Biochemist: The site on regulatory protein RecX mixes aromatic and aliphatic side chains with charged ones. How can a small binder cover the greasy parts without stranding a charge?

The target sequence is: MNKDIPPITDYSQAKQYLFYLLSRREYSQHELQNKLDNRLCPAQISQSLLAEFADNNWQSDHRFALSLLKAKAGSGYGPKVIQQLFYQHKIKADLNSLTEEAEIDWQQVVNDCYERKFRQKPIKDFKDKQKRYRFLYSRGFDSDFIQQVFSSFS

The starting 64-residue minibinder is: RSFFPDDDDPDGEFPSADASPGEREEVRDEIRYLLEVKGMSSADVLLLMREKGFIDLFIEVISE

Structure prediction before any mutation:
Amino acid sequence: MNKDIPPITDYSQAKQYLFYLLSRREYSQHELQNKLDNRLCPAQISQSLLAEFADNNWQSDHRFALSLLKAKAGSGYGPKVIQQLFYQHKIKADLNSLTEEAEIDWQQVVNDCYERKFRQKPIKDFKDKQKRYRFLYSRGFDSDFIQQVFSSFS
Amino acid sequence: RSFFPDDDDPDGEFPSADASPGEREEVRDEIRYLLEVKGMSSADVLLLMREKGFIDLFIEVISE
């Protein structure tokens, strides 16, 4: 705990702090809860404020999840990694629905990721193919996506 | 991987666009107009004012 950060135990201060955070970017409700906890905000105040902000749609797990999905897909991360991040943020939104809304083509994402990492370099041997497979798997793509990459870039 | 940069300054100020006191009053009036006459949701007005750098004025108006 950082003891140089002053506590926020007043409703008005806590509300202004939440607006300050949201002025910068979208936040998940779980993140805002953690921010208030780190400032020792009383639970009754935190619960009331988070409900108010969600009810007014000033905070939205949906908008946060969509922003996170777009950012991670653009960086070459696949569904398995993003689903894990949704768990960490306690996001209940459906990844498939958000993927459709964001118009993300996962095969295109993995193809672009592969091309950026390996360029036009042909696969040297089976050991190199396994290395490339493990890389894409670690990015959150399952085997069906990876095999399609190998078929496409033979 | 890091989701977003954490720019949490406990003494930080709201991002604020450069505007004269008169211009800021015009923005307050616009916020009232958008909420009360146009019927925009307060969330949509918040997001608009975030983009324009006037969340501080949005907060003032909804606290009336």
């Amino acid at each position: 705990m950082n003891k140089d950060i002053p506590p926020i135990t007043d409703y008005s201060q806590a509300k202004q702090y939440l607006f300050y955070l949201l002025s910068r970017r979208e936040y998940s409700q779980h993140e805002l809860q953690n921010k208030l906890d780190n400032r020792l905000c009383p639970a009754q105040i935190s619960q009331s404020l988070l409900a108010e902000f969600a009810d007014n749609n000033w905070q939205s797990d949906h908008r946060f999840a969509l922003s996170l999905l777009k950012a991670k897909a653009g960086s070459g991360y696949g569904p398995k990694v993003i689903q894990q991040l949704f768990y960490q943020h306690k996001i209940k939104a459906d990844l498939n629905s958000l993927t459709e809304e964001a118009e993300i083509d996962w095969q295109q994402v993995v193809n672009d990721c592969y091309e950026r990492k390996f360029r036009q370099k042909p696969i040297k041997d089976f050991k190199d193919k396994q290395k490339r497979y493990r890389f894409l798997y670690s990015r959150g793509f399952d085997s069906d996506f990876i095999q399609q990459v190998f078929s496409s870039f033979s | 991987r890091s989701f977003f940069p954490d720019d949490d300054d406990p003494d930080g100020e709201f991002p604020s666009a450069d505007a004269s006191p008169g211009e800021r009053e015009e923005v307050r009036d616009e916020i009232r107009y958008l909420l009360e006459v146009k019927g925009m949701s307060s969330a949509d007005v918040l997001l608009l004012m975030r983009e324009k750098g006037f969340i501080d004025l949005f907060i003032e108006v909804i606290s009336e």

Structural biologist: It approaches with a long loop and two helices. All structures and binding outcomes here are computed estimates, not measurements.

Biochemist: Mutations are always in the binder. Take Leu46 to Phe, Leu47 to Tyr and Phe58 to Leu. Leu46 rests on target Phe19 and Trp58, which Phe58 grazes, and Leu47 meets target Arg63. How does this design bind compared with the start?

Structural biologist: Far more weakly, by prediction. No reliable binding arrangement emerges, and no single mutation can be blamed.

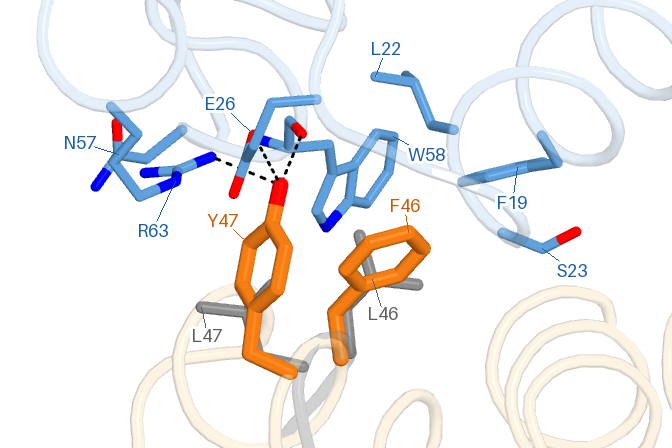
Leu46 to Phe and Leu47 to Tyr near target Phe19, Trp58 and Arg63, with old side chains gray, new ones orange and target residues blue. Each close-up shows one of several predicted models, with close polar atoms joined by dashes; the description keeps to bonds found in a majority of the models.

Biochemist: Ile62, in the third helix, touches target Phe19 and Trp58. Is Ile62 to Val a gain?

Structural biologist: No, it loses predicted binding. Valine makes no lasting contact, perhaps falling short of those rings in this setting.

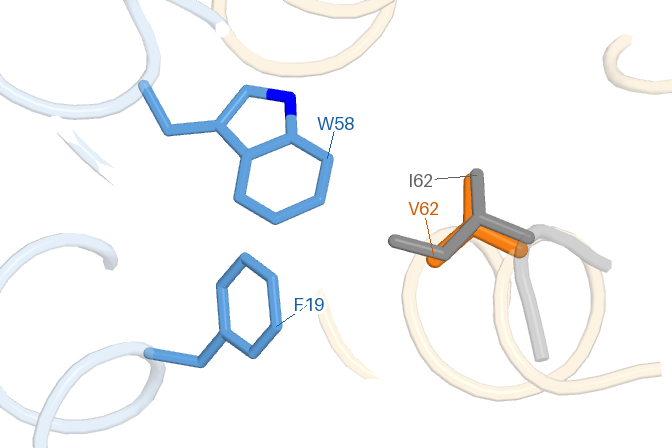
Ile62 to Val with target Phe19 and Trp58.

Biochemist: Phe58 only brushes those rings. Which way would Phe58 to Lys move binding?

Structural biologist: Sharply downward, the predictions say, with no dependable placement on the target. A charge may suit this greasy spot poorly.

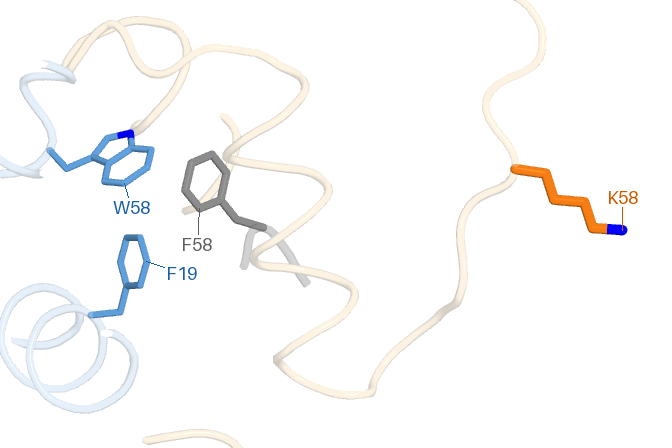
Phe58 to Lys, overlaid on the earlier pose, with target Phe19 and Trp58.

Biochemist: Arg1 skims target Lys72. How does Arg1 to Tyr compare?

Structural biologist: Predicted binding is about the same. Tyrosine merely grazes target Gln88 and His89, so the chain's tip probably contributes little.

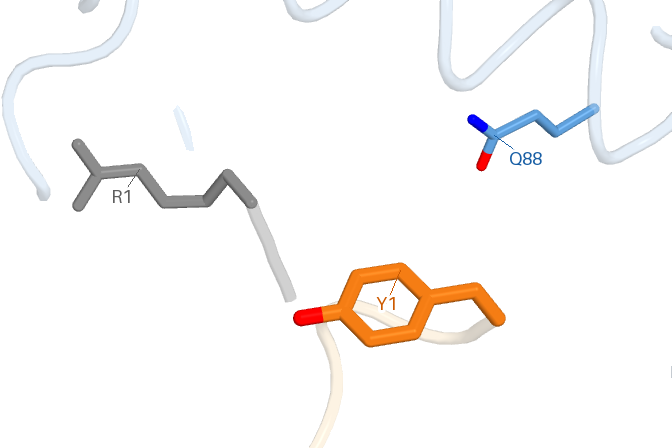
Arg1 to Tyr near target Gln88, with the old binder overlaid on the new pose.

Biochemist: Consider Asp7 to His, Pro10 to Trp and Arg50 to Ser. Asp7 pairs with target Arg24, and Pro10 touches target Ile5. Arg50 contacts target Ser23, salt-bridges to target Glu26 and hydrogen-bonds to the target backbone at Leu22 and Arg25. A gain?

Structural biologist: No, a large predicted loss. Tryptophan finds target Ile8, Gln16, Tyr17 and Tyr20, and serine bonds to the target's Ser23 backbone, but both salt bridges vanish. The new packing apparently cannot compensate.

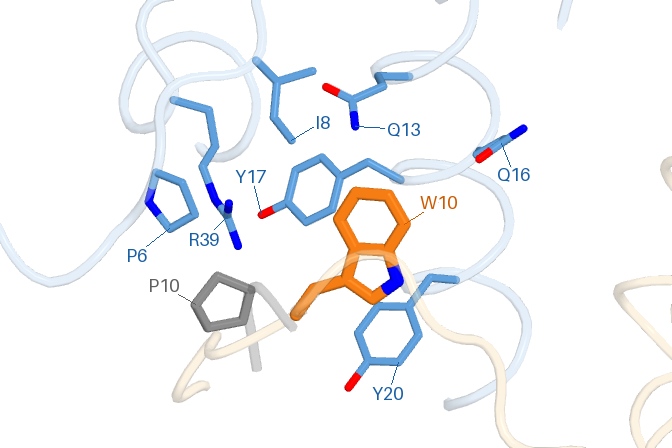
Pro10 to Trp among target Ile8, Gln16, Tyr17, Tyr20 and Arg39.

Biochemist: What if Phe58, at the edge of target Phe19 and Trp58, undergoes the mutation Phe58 to Gly?

Structural biologist: Predicted binding plunges, again without a credible arrangement. Since both lysine and glycine fare badly, I infer that the ring supports the binder's own helices despite its light target contact.

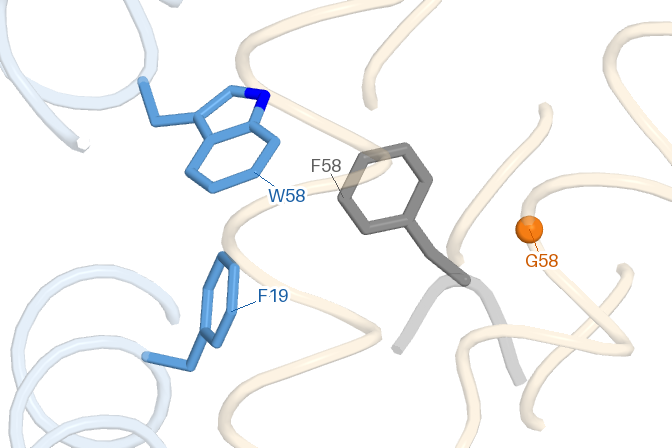
Phe58 to Gly, overlaid on the earlier pose, with target Phe19 and Trp58.

Biochemist: Ile59 lies against target Phe19. How does Ile59 to Met bind?

Structural biologist: More tightly, by prediction, making it the best design so far. Methionine keeps target Phe19 and reaches Gln16, while binder Asp9 gains a backbone hydrogen bond to target Tyr20. An unbranched side chain may settle here more easily.

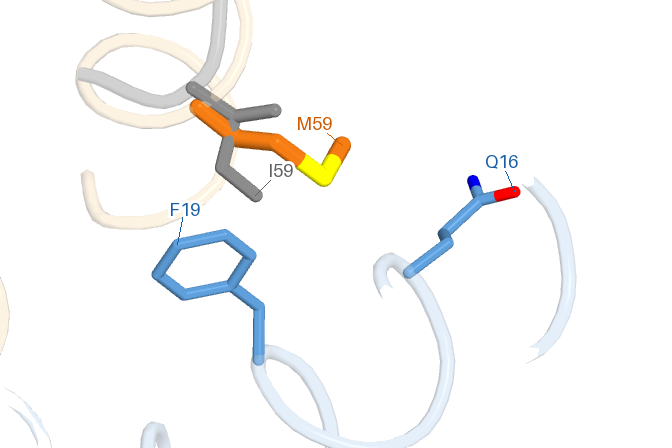
Ile59 to Met with target Gln16 and Phe19.

Biochemist: Building on that, is Phe14 to Trp a gain? This loop residue nestles against target Gln16, Phe19 and Tyr20.

Structural biologist: No, computed binding falls steeply. Tryptophan holds no stable contact, the binder shifts, and its Phe4 leaves target Arg25 and Phe64. The larger ring probably does not fit.

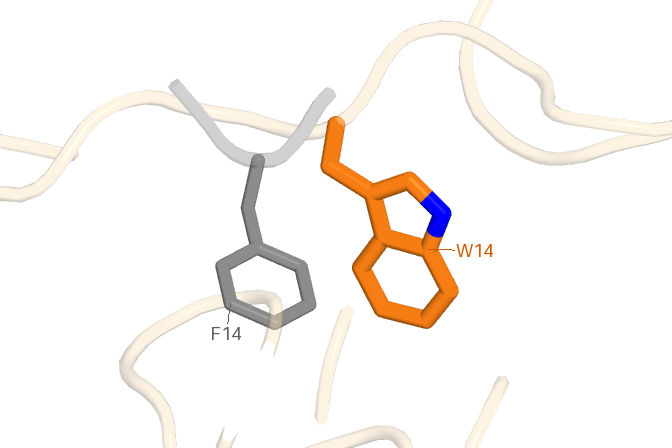
Phe14 to Trp, with the old binder overlaid on the new pose.

Biochemist: Take Glu26 to Ala, Leu46 to Met and Met59 to Ala. Binder Glu26 has no lasting target contact, Leu46 touches target Phe19 and Trp58, and Met59 touches target Gln16 and Phe19. Where would binding go?

Structural biologist: Upward, by prediction, so this becomes the best design so far. Met46 keeps both rings, Ala59 keeps only target Phe19, and Ala26 stays clear. The contacts don't explain the gain, but reaching target Gln16 from position 59 seems dispensable.

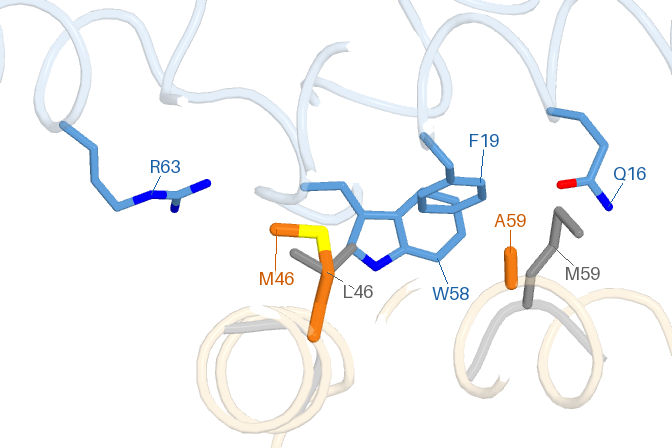
Leu46 to Met and Met59 to Ala with target Gln16, Phe19, Trp58 and Arg63.

Biochemist: Glu13 just brushes target Tyr20. How does Glu13 to Leu compare?

Structural biologist: Modelled binding is essentially unchanged. Leucine only skims target Tyr20 and Arg24, probably burying little surface.

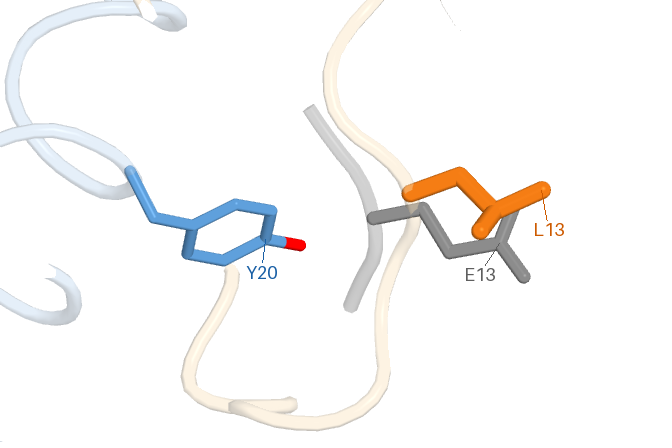
Ryan-free close-up of Glu13 to Leu beside target Tyr20.

Biochemist: Now combine Glu13 to Leu with Arg1 to Ser and Pro5 to Ala. Arg1 has no regular partner here, and Pro5 grazes target Arg25. A gain?

Structural biologist: No, it is predicted to be neutral. Ser1 and Ala5 hold nothing, and Leu13 still skims target Tyr20. All three seem peripheral.

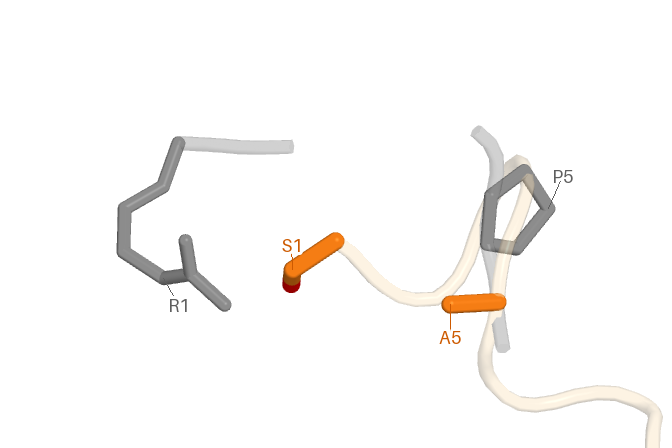
Arg1 to Ser and Pro5 to Ala, with the old binder overlaid on the new pose.

Biochemist: Suppose the second helix acquires Ala43 to Met, Leu47 to Gln and Arg50 to Ala. Ala43 touches target Asn57, Leu47 meets target Arg63, and Arg50 holds target Leu22, Ser23 and Glu26. Which direction?

Structural biologist: Far downward, in the prediction. The binder shifts and Met43 meets target Trp58, but Gln47 disengages and Ala50 only grazes target Ser23. Losing arginine's polar bonds is one plausible cause.

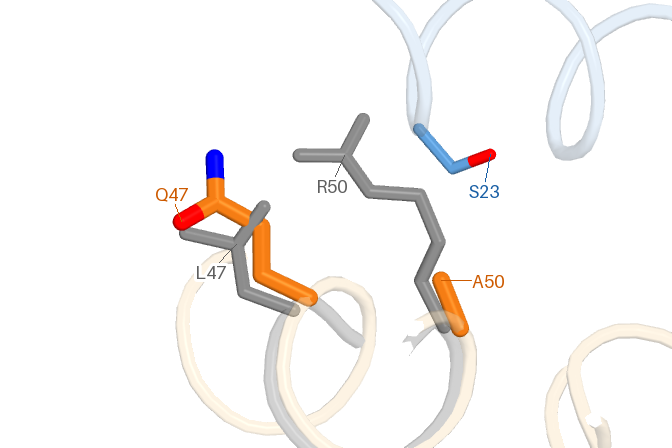
Arg50 to Ala and Leu47 to Gln near target Ser23, with the old binder overlaid on the new pose.

Biochemist: How does a design with Phe3 to Leu, Glu13 to Tyr and Ser41 to Pro bind? Phe3 touches target Lys72 and Leu85, Glu13 brushes target Tyr20, and Ser41 has no partner.

Structural biologist: Much like the best design so far, by prediction. Leu3 lets go, Tyr13 skims target Tyr20, and Pro41 stays unengaged. Phe3's contacts appear expendable.

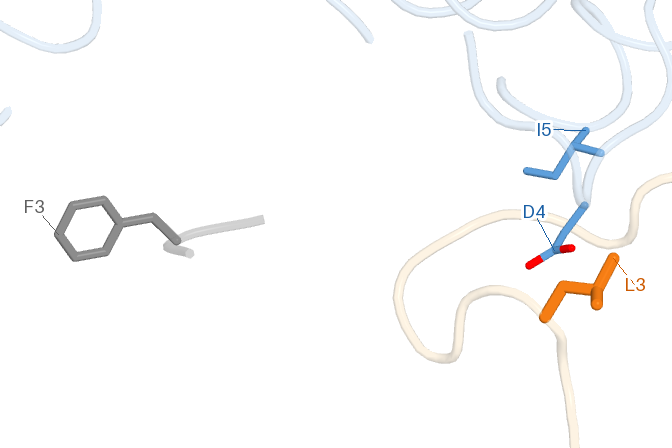
Phe3 to Leu near target Asp4 and Ile5, with the old binder overlaid on the new pose.

Biochemist: Ser42 sits against target Trp58 and hydrogen-bonds to it. Is Ser42 to Lys a gain?

Structural biologist: No, the predicted loss is large. Lysine retains contact and a backbone hydrogen bond there, but binder Met46 leaves target Phe19, and binder Arg50 comes close to the likewise positive target Arg63. The long, charged side chain may unsettle this helix's seating.

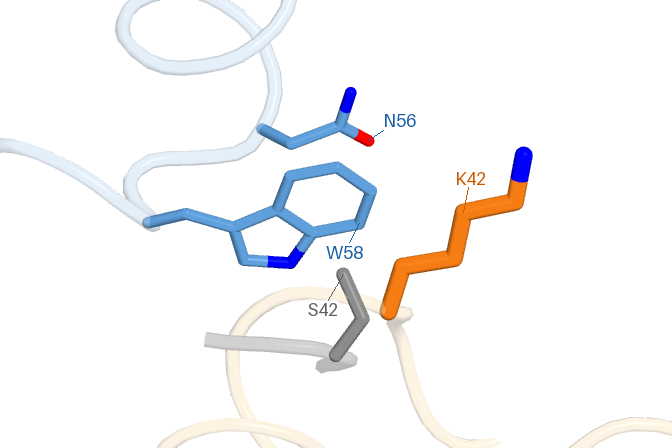
Ser42 to Lys with target Asn56 and Trp58.

Biochemist: Where would Pro5 to Ala alone take binding, given proline's light touch on target Arg25?

Structural biologist: Probably nowhere; the prediction stays flat. Alanine drops that contact, which apparently matters little.

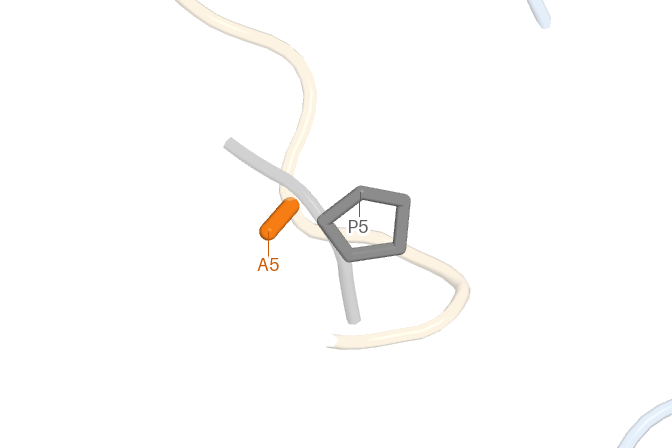
Pro5 to Ala in close-up.

Biochemist: Take Phe4 to Ser, Asp6 to Gln and Arg50 to Glu. Phe4 lies on target Arg25, Phe64 and Leu68, Asp6 pairs with target Lys35, and Arg50 holds target Leu22, Ser23 and Glu26. How does it bind?

Structural biologist: Much more weakly, by prediction. Ser4 and Gln6 disengage, and Glu50 merely brushes target Ser23. Lost packing, lost salt bridges and repulsion from target Glu26 could all contribute.

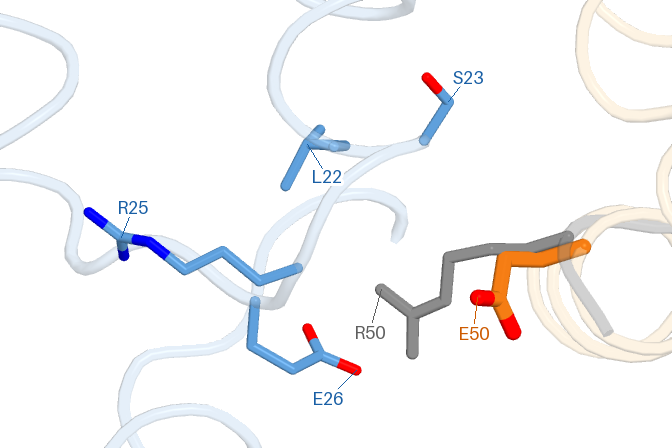
Arg50 to Glu with target Leu22, Ser23, Arg25 and Glu26.

Biochemist: Is Met40 to Glu with Ile55 to Met and Ile62 to Val a gain? Met40 has no lasting target contact, Ile55 touches target Ser23, and Ile62 now touches only target Trp58.

Structural biologist: Yes, it gains predicted binding and is carried forward. Met55 spans target Phe19, Leu22 and Ser23, Val62 reaches target Phe19 and Trp58, and Glu40 stays clear, though binder Met46 loses target Phe19. Methionine's wider coverage may help, but is not isolated. Valine's earlier loss suggests that its fit depends on its neighbors.

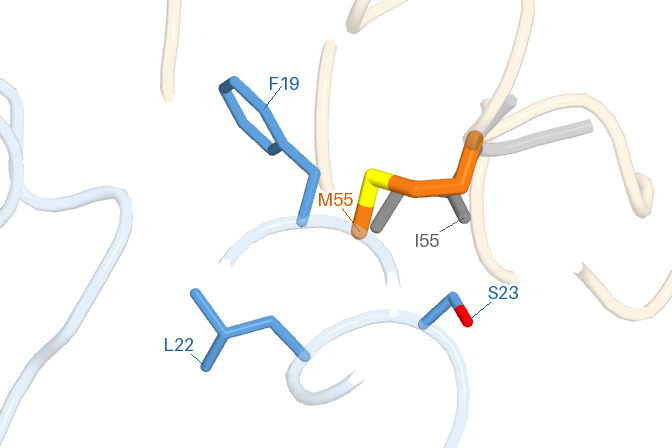
Ile55 to Met with target Phe19, Leu22 and Ser23.

Biochemist: Which design is best overall?

Structural biologist: That one, predicted to bind far better than the start. It carries Ala26, Glu40, Met46, Met55, Ala59 and Val62.

Its sequence is: RSFFPDDDDPDGEFPSADASPGEREAVRDEIRYLLEVKGESSADVMLLMREKGFMDLFAEVVSE

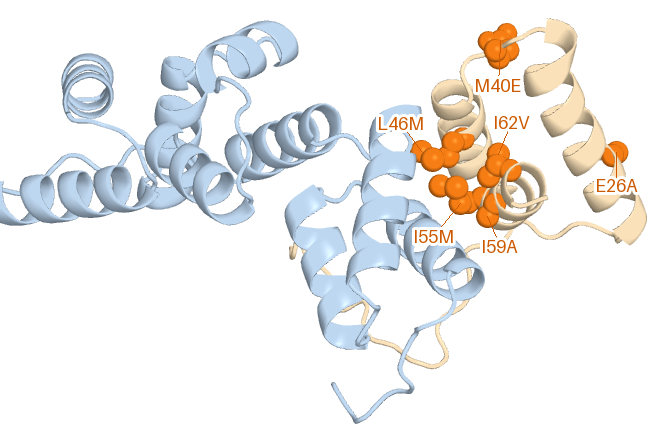
The final complex, with the target pale blue, the binder pale orange and side chains that differ from the start as orange spheres.

Biochemist: So what does this target want?

Structural biologist: The predictions favor nonpolar side chains around target Phe19 and Trp58: methionine at binder positions 46 and 55, alanine at 59 and valine at 62, although these arrived in combinations. They favor keeping binder Phe14, Phe58 and the small, hydrogen-bonding Ser42, since each single replacement tried there is costly.

With less direct support, they favor binder Arg50 facing target Glu26 and the nearby backbone, Leu47 against target Arg63, Phe4 against target Phe64 and Leu68, and an acidic loop residue near target Lys35. Binder positions 1, 3, 5, 13 and 41 look tolerant. They argue against a larger ring at 14, lysine at 42, removing the ring at 58, and valine at 62 without accompanying changes.